Designing a minibinder for a fungal ribosomal protein/NADH dehydrogenase domain

The target is a ribosomal protein/NADH dehydrogenase domain-containing protein from sordariomyceta, possibly just one domain of it: MSGKYAFTKALKEVRFLFCQTGEHSAATRSFVARAYPTMKKNNPQTPILLREAAGTLPKVYARYEFGVEKSQSLEGLSDKQIEDTVTTLVKNGA

The starting design is a 94-residue minibinder: GEKYEGWLFEIKLIDNGKVVERLTFIANKSQAKVGKLALPESLRLDDEEKELRGKRLLAQITATSEKGKERTFEAWLLINDDNTVDKDRPRLIQ

Co-folded model of the target and the binder:
């Protein structure tokens, strides 16, 4: 029904943590740069936070209703693997 | 109505004159009201940022409308031991 990255209603927030310059975060930076506009357009009420700090290894957090959180390291993943990981968290999690 | 509208928020967290973290997100029109800066409810530090616990940080907040109009605010943030963040009322600086 919705376009790409239609979030489950249980999802309350997504956070991406990564380094602004580190090679370990390069794929994550690429993914968020291309995907953020679509994720936000399709989910305008859901906070999507990009948090950048020196030396931070790339990671994604999903917070769901009732305070449930899941997280997944994005280190070592390709852009496509990151997309699959994020898609699972935002569409199928709970 | 139109398609999605929002403000781009770019927040620098500053410790003793040095930027230690950058936070980026888009907030919808009701969340972007100037007189009551609506940081995401779940704005809290993750385990990767535990060194900031107990610190009082200056948040330099730039909000940019879809038409490119910028407004800059400053607020003091206190980072609690449980990683939650208390904030002062933001003050417009331009």
């Amino acid at each position: 029904m919705s376009g790409k990255y239609a979030f489950t209603k249980a999802l309350k927030e997504v956070r991406f943590l990564f380094c602004q310059t580190g090679e370990h975060s390069a794929a994550t930076r690429s993914f968020v740069a291309r995907a953020y506009p679509t994720m936000k357009k399709n989910n305008p009420q859901t906070p999507i936070l990009l948090r950048e700090a020196a030396g931070t290894l790339p990671k994604v957090y999903a917070r769901y209703e009732f305070g449930v959180e899941k997280s997944q390291s994005l280190e070592g993943l390709s852009d496509k693997q990151i997309e699959d990981t994020v898609t699972t968290l935002v569409k199928n999690g709970a | 109505g139109e398609k999605y509208e929002g403000w781009l928020f770019e927040i620098k967290l500053i410790d003793n004159g040095k930027v230690v973290e950058r936070l980026t997100f888009i907030a919808n029109k009701s969340q972007a009201k100037v007189g009551k800066l609506a940081l995401p409810e779940s704005l809290r530090l993750d385990d990767e940022e535990k060194e900031l616990r107990g610190k009082r940080l200056l948040a330099q907040i730039t909000a940019t409308s879809e038409k490119g109009k910028e407004r800059t605010f400053e607020a003091w943030l206190l980072i609690n031991d449980d990683n939650t963040v208390d904030k002062d009322r933001p003050r417009l600086i331009q």

The site centres on the target's strands, where Leu17, Leu49, Ala53 and Tyr61 lie among charged Arg15, Arg51 and Lys59, with helical Tyr36 and Lys40 to one side. The binder meets it mainly with its second strand and the loop after its first helix. All structures and changes in binding here are computed, not measured. Changes always refer to the binder.

1. What does E21F+D46P, in the second strand and the loop, do to the starting design? Result: It is expected to hurt. Binder Glu21 had a salt bridge to target Arg51, while binder Asp46 bridged target Arg15 and Arg51 and rested against Leu17 and Tyr61. Neither replacement holds a steady contact, and the binder shifts, losing contacts with target Leu50 and Gln45. Removing two acids beside arginines is a plausible cause.

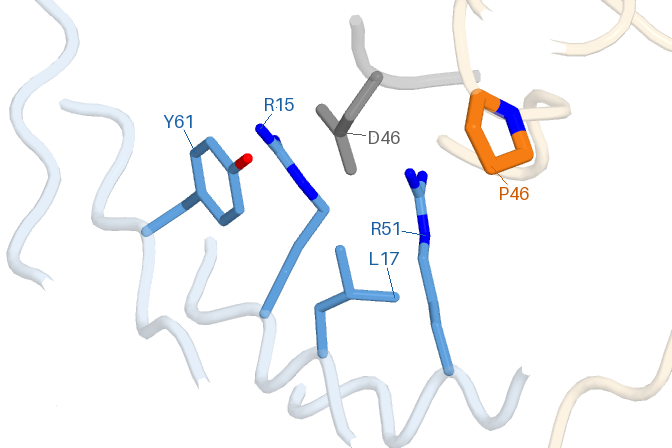
D46P near target Arg15, Leu17, Arg51 and Tyr61, with the old side chain gray, the new one orange and the target's residues blue. In every panel, a dashed line is a polar contact in that particular model; the text goes by what most predictions agree on, which may be fewer bonds.

2. How does R22Y+E48D fare? Result: The predicted loss is large. Binder Arg22 made a backbone hydrogen bond with target Glu52, and binder Glu48 formed a salt bridge to target Lys59 and a hydrogen bond to Tyr61. The variant cannot be placed reliably, so its contacts are unknown and neither change can be singled out.

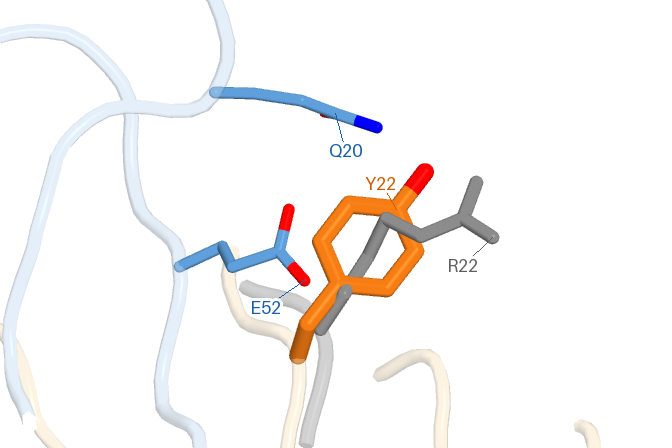
R22Y near target Gln20 and Glu52, with the variant laid onto the earlier design's pose.

3. What about two tyrosines, L23Y+E49Y? Result: The variant underperforms in silico. Binder Leu23 lay against target Leu49 and Arg51, but Tyr23 keeps only the arginine. Binder Tyr49 also leans on target Arg51, where Glu49 had a salt bridge. The rings may be poor compensation for a lost hydrophobic contact and charge pair.

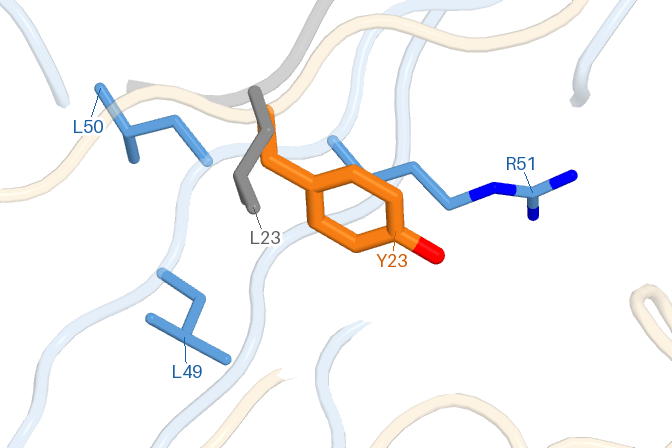
L23Y near target Leu49, Leu50 and Arg51.

4. Does E21Q+E49D make a difference? Result: It is predicted to be tolerated, with little change. Binder Gln21 trades the salt bridge to target Arg51 for a hydrogen bond and nestles against Arg51 and Ala53. Binder Asp49, though shorter than glutamate, still pairs with that arginine. A neutral polar group seems able to stand in at position 21.

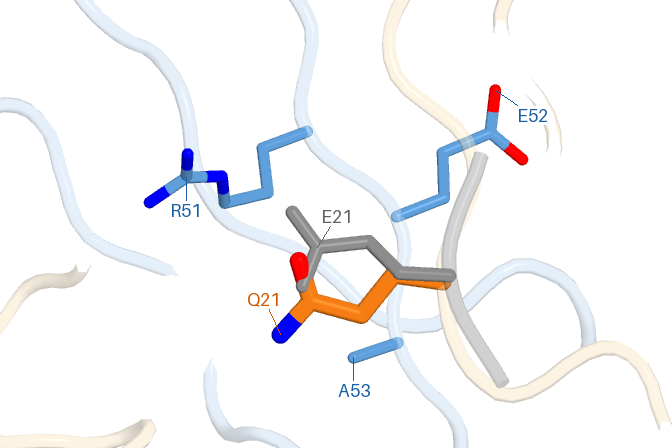
E21Q near target Arg51, Glu52 and Ala53.

5. What happens with R22K+I26L, both in the second strand? Result: The calculation shows no clear preference. Binder Lys22 keeps the backbone hydrogen bond to target Glu52. Binder Leu26, like isoleucine, lies against target Tyr36 and Lys40 and hydrogen-bonds to them through its backbone. Similar side chains apparently leave these main-chain bonds undisturbed.

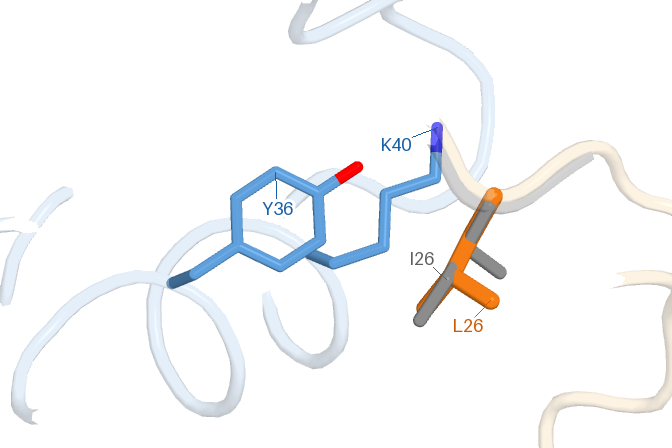
I26L near target Tyr36 and Lys40.

6. And if two arginines are replaced, in R22I+R44K? Result: This is predicted to be severely damaging. Binder Arg22 supplied the backbone bond to target Glu52. Binder Arg44 had a backbone bond to target Arg51 and a salt bridge to Glu69, despite sitting near positive Arg15. No trustworthy binding arrangement emerges for the variant, so contacts cannot show which change is responsible.

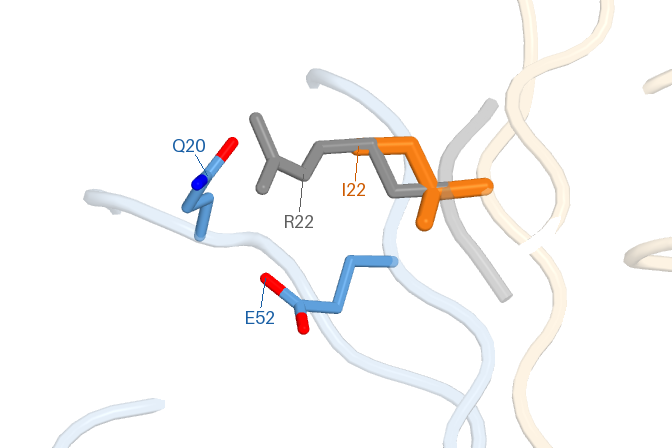
R22I near target Gln20 and Glu52, with the variant superimposed on the earlier design's pose.

7. How does L23I+E49M compare with the starting design? Result: It brings a predicted gain and becomes the best design so far. Binder Ile23 touches target Arg51 but no longer Leu49, and binder Met49 exchanges the Arg51 salt bridge for contact with target Ala53. Variant 3 gave up the same two interactions, so their loss alone need not be costly. Isoleucine's preference for strands, or methionine's flexible nonpolar reach, may make the difference.

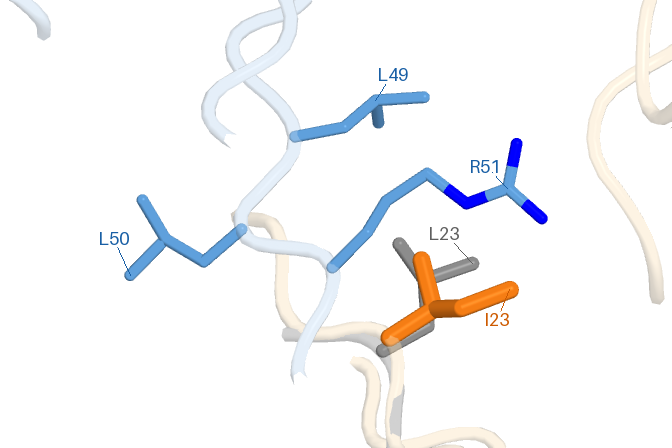
L23I near target Leu49, Leu50 and Arg51.

8. With those changes carried forward, what does V20F+D46S do? Result: The calculation disfavors it. Binder Phe20, much like valine, only grazes the target around Glu52 and Ala53. Binder Ser46 loses the salt bridges to target Arg15 and Arg51 and scarcely reaches Leu17. Nearby binder Glu48 also lets go of target Leu17, Lys59 and Tyr61, suggesting that Asp46 helps hold this loop in place.

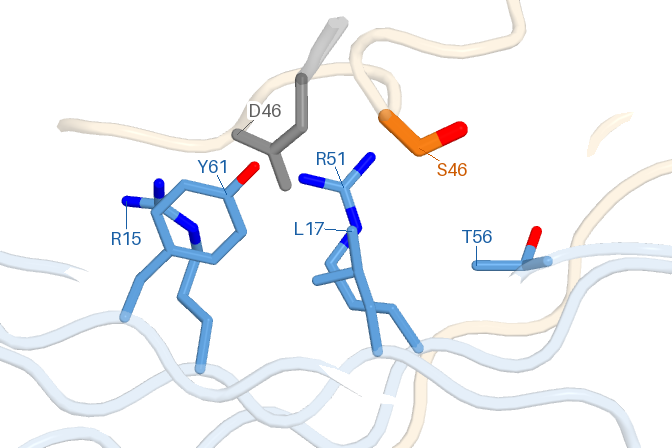
D46S near target Arg15, Leu17, Arg51, Thr56 and Tyr61.

9. What follows from two rings in the second strand, E21F+I23Y? Result: A large predicted loss. Binder Phe21 lies against target Arg51 and Ala53 but cannot keep the salt bridge. Binder Tyr23 adds contact with target Leu49, while binder Asp46 slips off target Leu17. Since glutamine was tolerated at 21, the trouble may be the absence of any polar partner for the arginine there, or too much bulk along the strand.

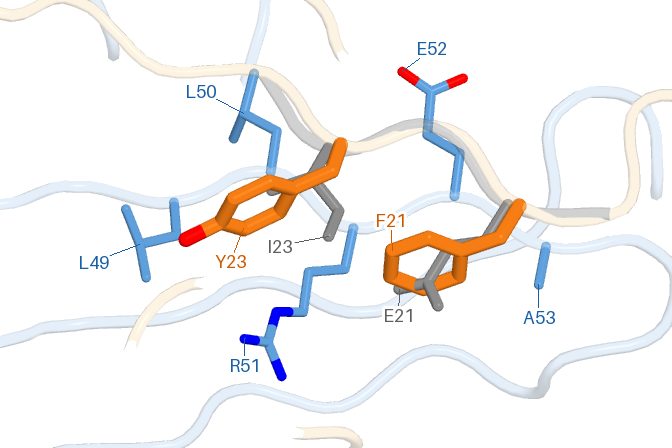
E21F and I23Y near target Leu49, Leu50, Arg51, Glu52 and Ala53.

10. Where does L43F+E48R, in the first helix and the loop, leave the design? Result: It performs about equally in silico and is not kept. Binder position 43 only brushes target Arg51 with either side chain. Binder Arg48 abandons the glutamate's contacts with target Leu17, Lys59 and Tyr61, touching Ala53 and approaching the like charge of Arg51. Binder Asp46 also leaves target Leu17. The contacts do not explain why this costs so little.

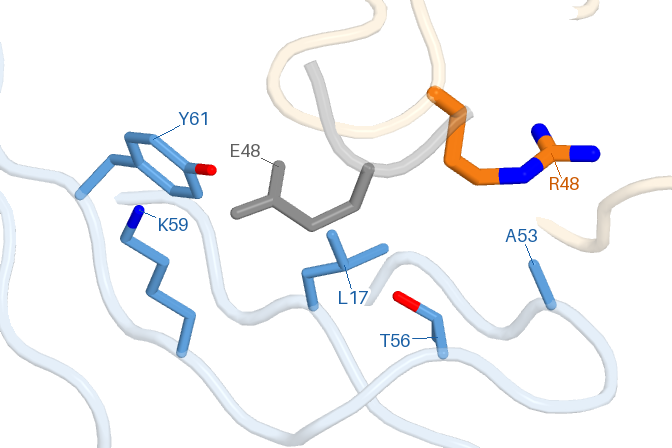
E48R near target Leu17, Ala53, Thr56, Lys59 and Tyr61.

11. What comes of K29P+S42I, both in the first helix? Result: The pair is predicted to be advantageous, giving a new best design so far. Binder position 29 has no lasting target contact before or after. Binder Ser42 hydrogen-bonded to target Glu13, whereas Ile42 settles against target Leu49 and makes a backbone hydrogen bond to Arg51. Covering that leucine is an attractive explanation, though proline could also help by stiffening the start of the helix.

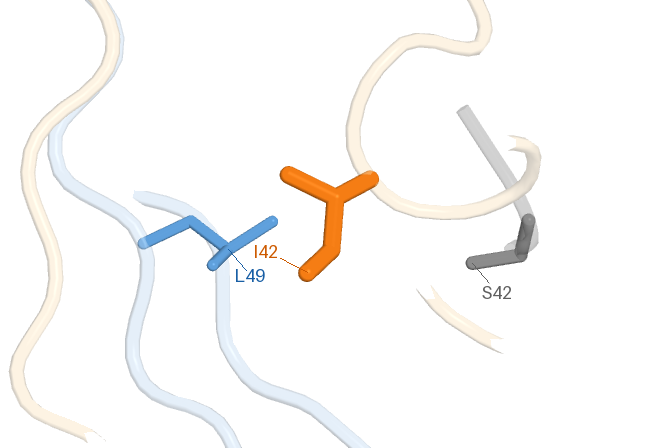
S42I near target Leu49, with the old binder laid onto the new pose.

12. Building on that design, how does R22Y+F25L do? Result: It is expected to hurt. Binder Tyr22 keeps the backbone bond to target Glu52 and adds contact with Gln20. Binder Leu25 still meets target Leu49, now joined by binder Ile23, but binder Ile42 loses its backbone bond to target Arg51. The smaller side chain at 25, or the missing positive charge at 22, may outweigh the added contacts.

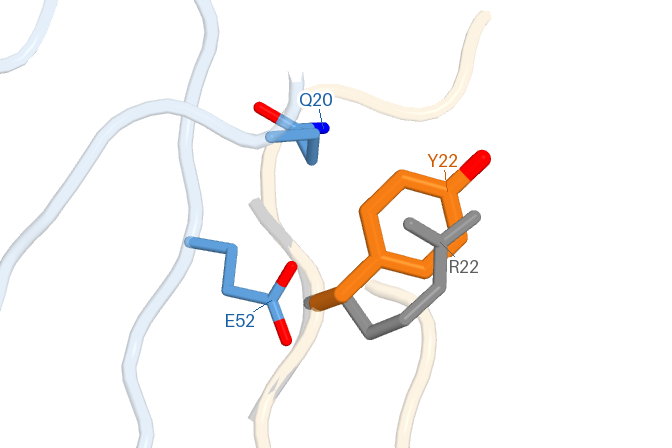
R22Y near target Gln20 and Glu52.

13. What is the effect of S30A+E48Y? Result: The variant underperforms the best design so far in silico. Binder position 30 makes no steady target contact either way. Binder Tyr48 retains target Leu17 but loses Lys59 and Tyr61. Binder Met49 leaves target Ala53, and binder Arg44 comes near positive target Arg15 and Arg63. Arginine at 48 was tolerated without the Lys59 salt bridge, so this wider disturbance of the loop may matter more.

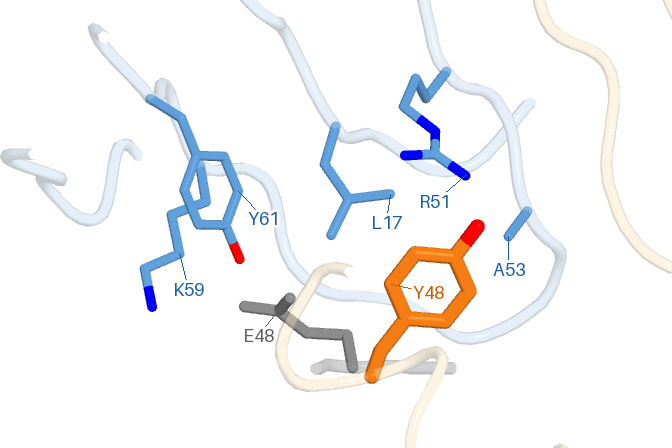
E48Y near target Leu17, Arg51, Ala53, Lys59 and Tyr61.

14. How does the design respond to I23F+E41Y, in strand and helix? Result: With a predicted loss. Binder Phe23 touches target Leu49 as well as Arg51, and binder Tyr41 skims target Glu13 and Leu49, where glutamate had no steady contact. The binder moves, gaining a few contacts elsewhere, but its Ile42 and Arg44 both lose their backbone bonds to target Arg51. The added bulk may push it out of position.

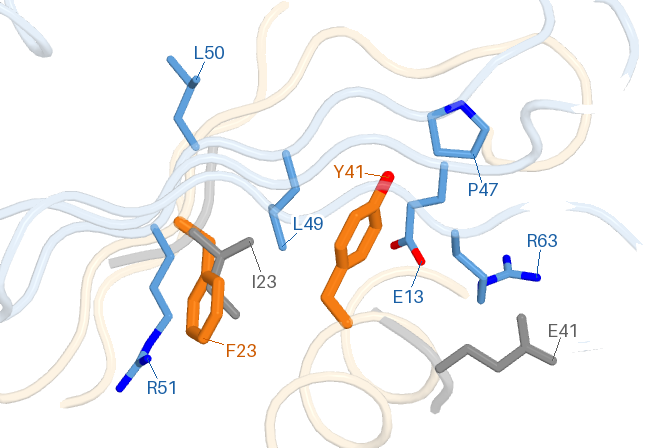
I23F and E41Y near target Glu13, Pro47, Leu49, Leu50, Arg51 and Arg63.

15. What about V20A+A75I, in the second and fourth strands? Result: The calculation favors it, and it becomes the best design so far. Binder Ala20 has only glancing contact with target Glu52 and Ala53, as valine did, and position 75 has no steady target contact with either residue. The contacts do not explain the gain, though strand-favoring isoleucine might steady the binder's own fold.

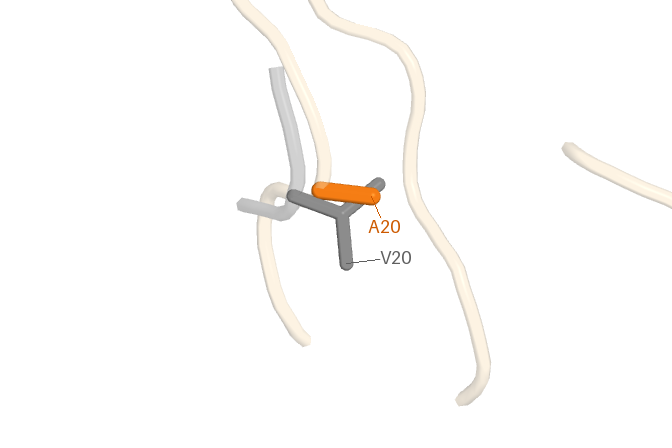
V20A, with no target residue close enough to be drawn.

16. From there, what does L37A+M49Q, in helix and loop, do? Result: It is predicted to be damaging. Neither residue at binder position 37 holds a target contact. Binder Gln49 only grazes target Arg51 and Ala53, where methionine sat against the alanine. Binder Thr24 gains contact with target Leu50, but binder Ile42 loses its backbone bond to target Arg51. A polar amide may suit the alanine less well, or trimming binder Leu37 may loosen the helix.

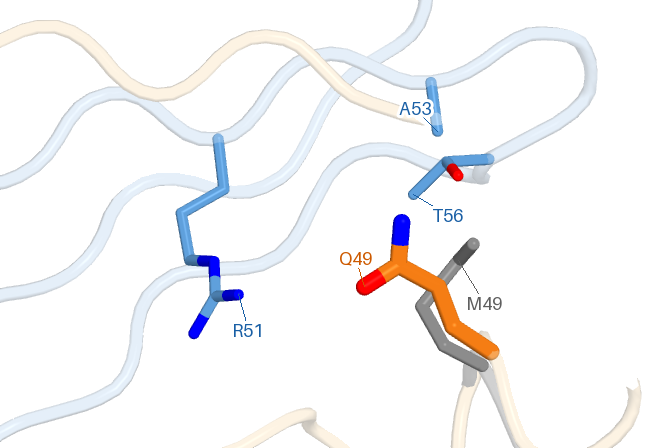
M49Q near target Arg51, Ala53 and Thr56.

The best design overall is variant 15, which carries V20A+L23I+K29P+S42I+E49M+A75I, far outperforms the start in silico and has a confidently predicted interface: GEKYEGWLFEIKLIDNGKVAERITFIANPSQAKVGKLALPEILRLDDEMKELRGKRLLAQITATSEKGKERTFEIWLLINDDNTVDKDRPRLIQ

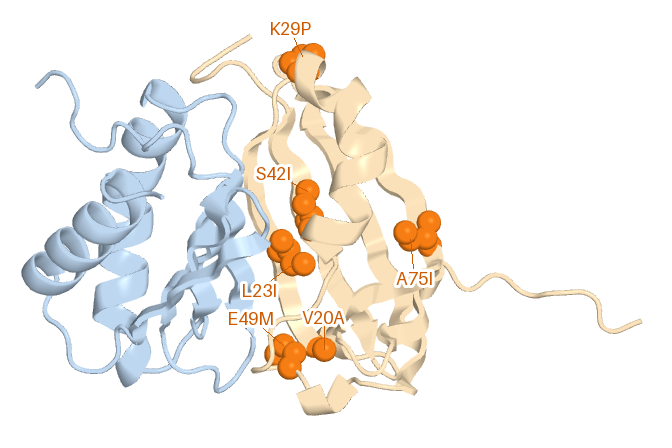
The whole final complex, with the target pale blue, the binder pale orange and the side chains that differ from the start as orange spheres.

What does this target want from a binder? The predictions favor a strand held by backbone hydrogen bonds, from binder positions 22, 24 and 26 to target Glu52, Leu50 and the Tyr36 and Lys40 pair. Arginine or lysine suits position 22, and isoleucine or leucine suits 26. They also favor surrounding target Arg51 with binder Glu21 (or glutamine), Ile23, backbone bonds from positions 42 and 44, and Asp46, which also pairs with target Arg15. Binder Glu48 complements target Lys59 and Tyr61, though it appears less essential. The favored designs put nonpolar side chains against nonpolar patches, with binder Phe25 and Ile42 on target Leu49 and binder Met49 on target Ala53.

The predictions argue against aromatic rings at binder positions 21 to 23, replacing binder Asp46 with a neutral residue, and disturbing the backbone bonds to target Arg51. Because every variant combines two changes, these preferences for individual positions remain inferences.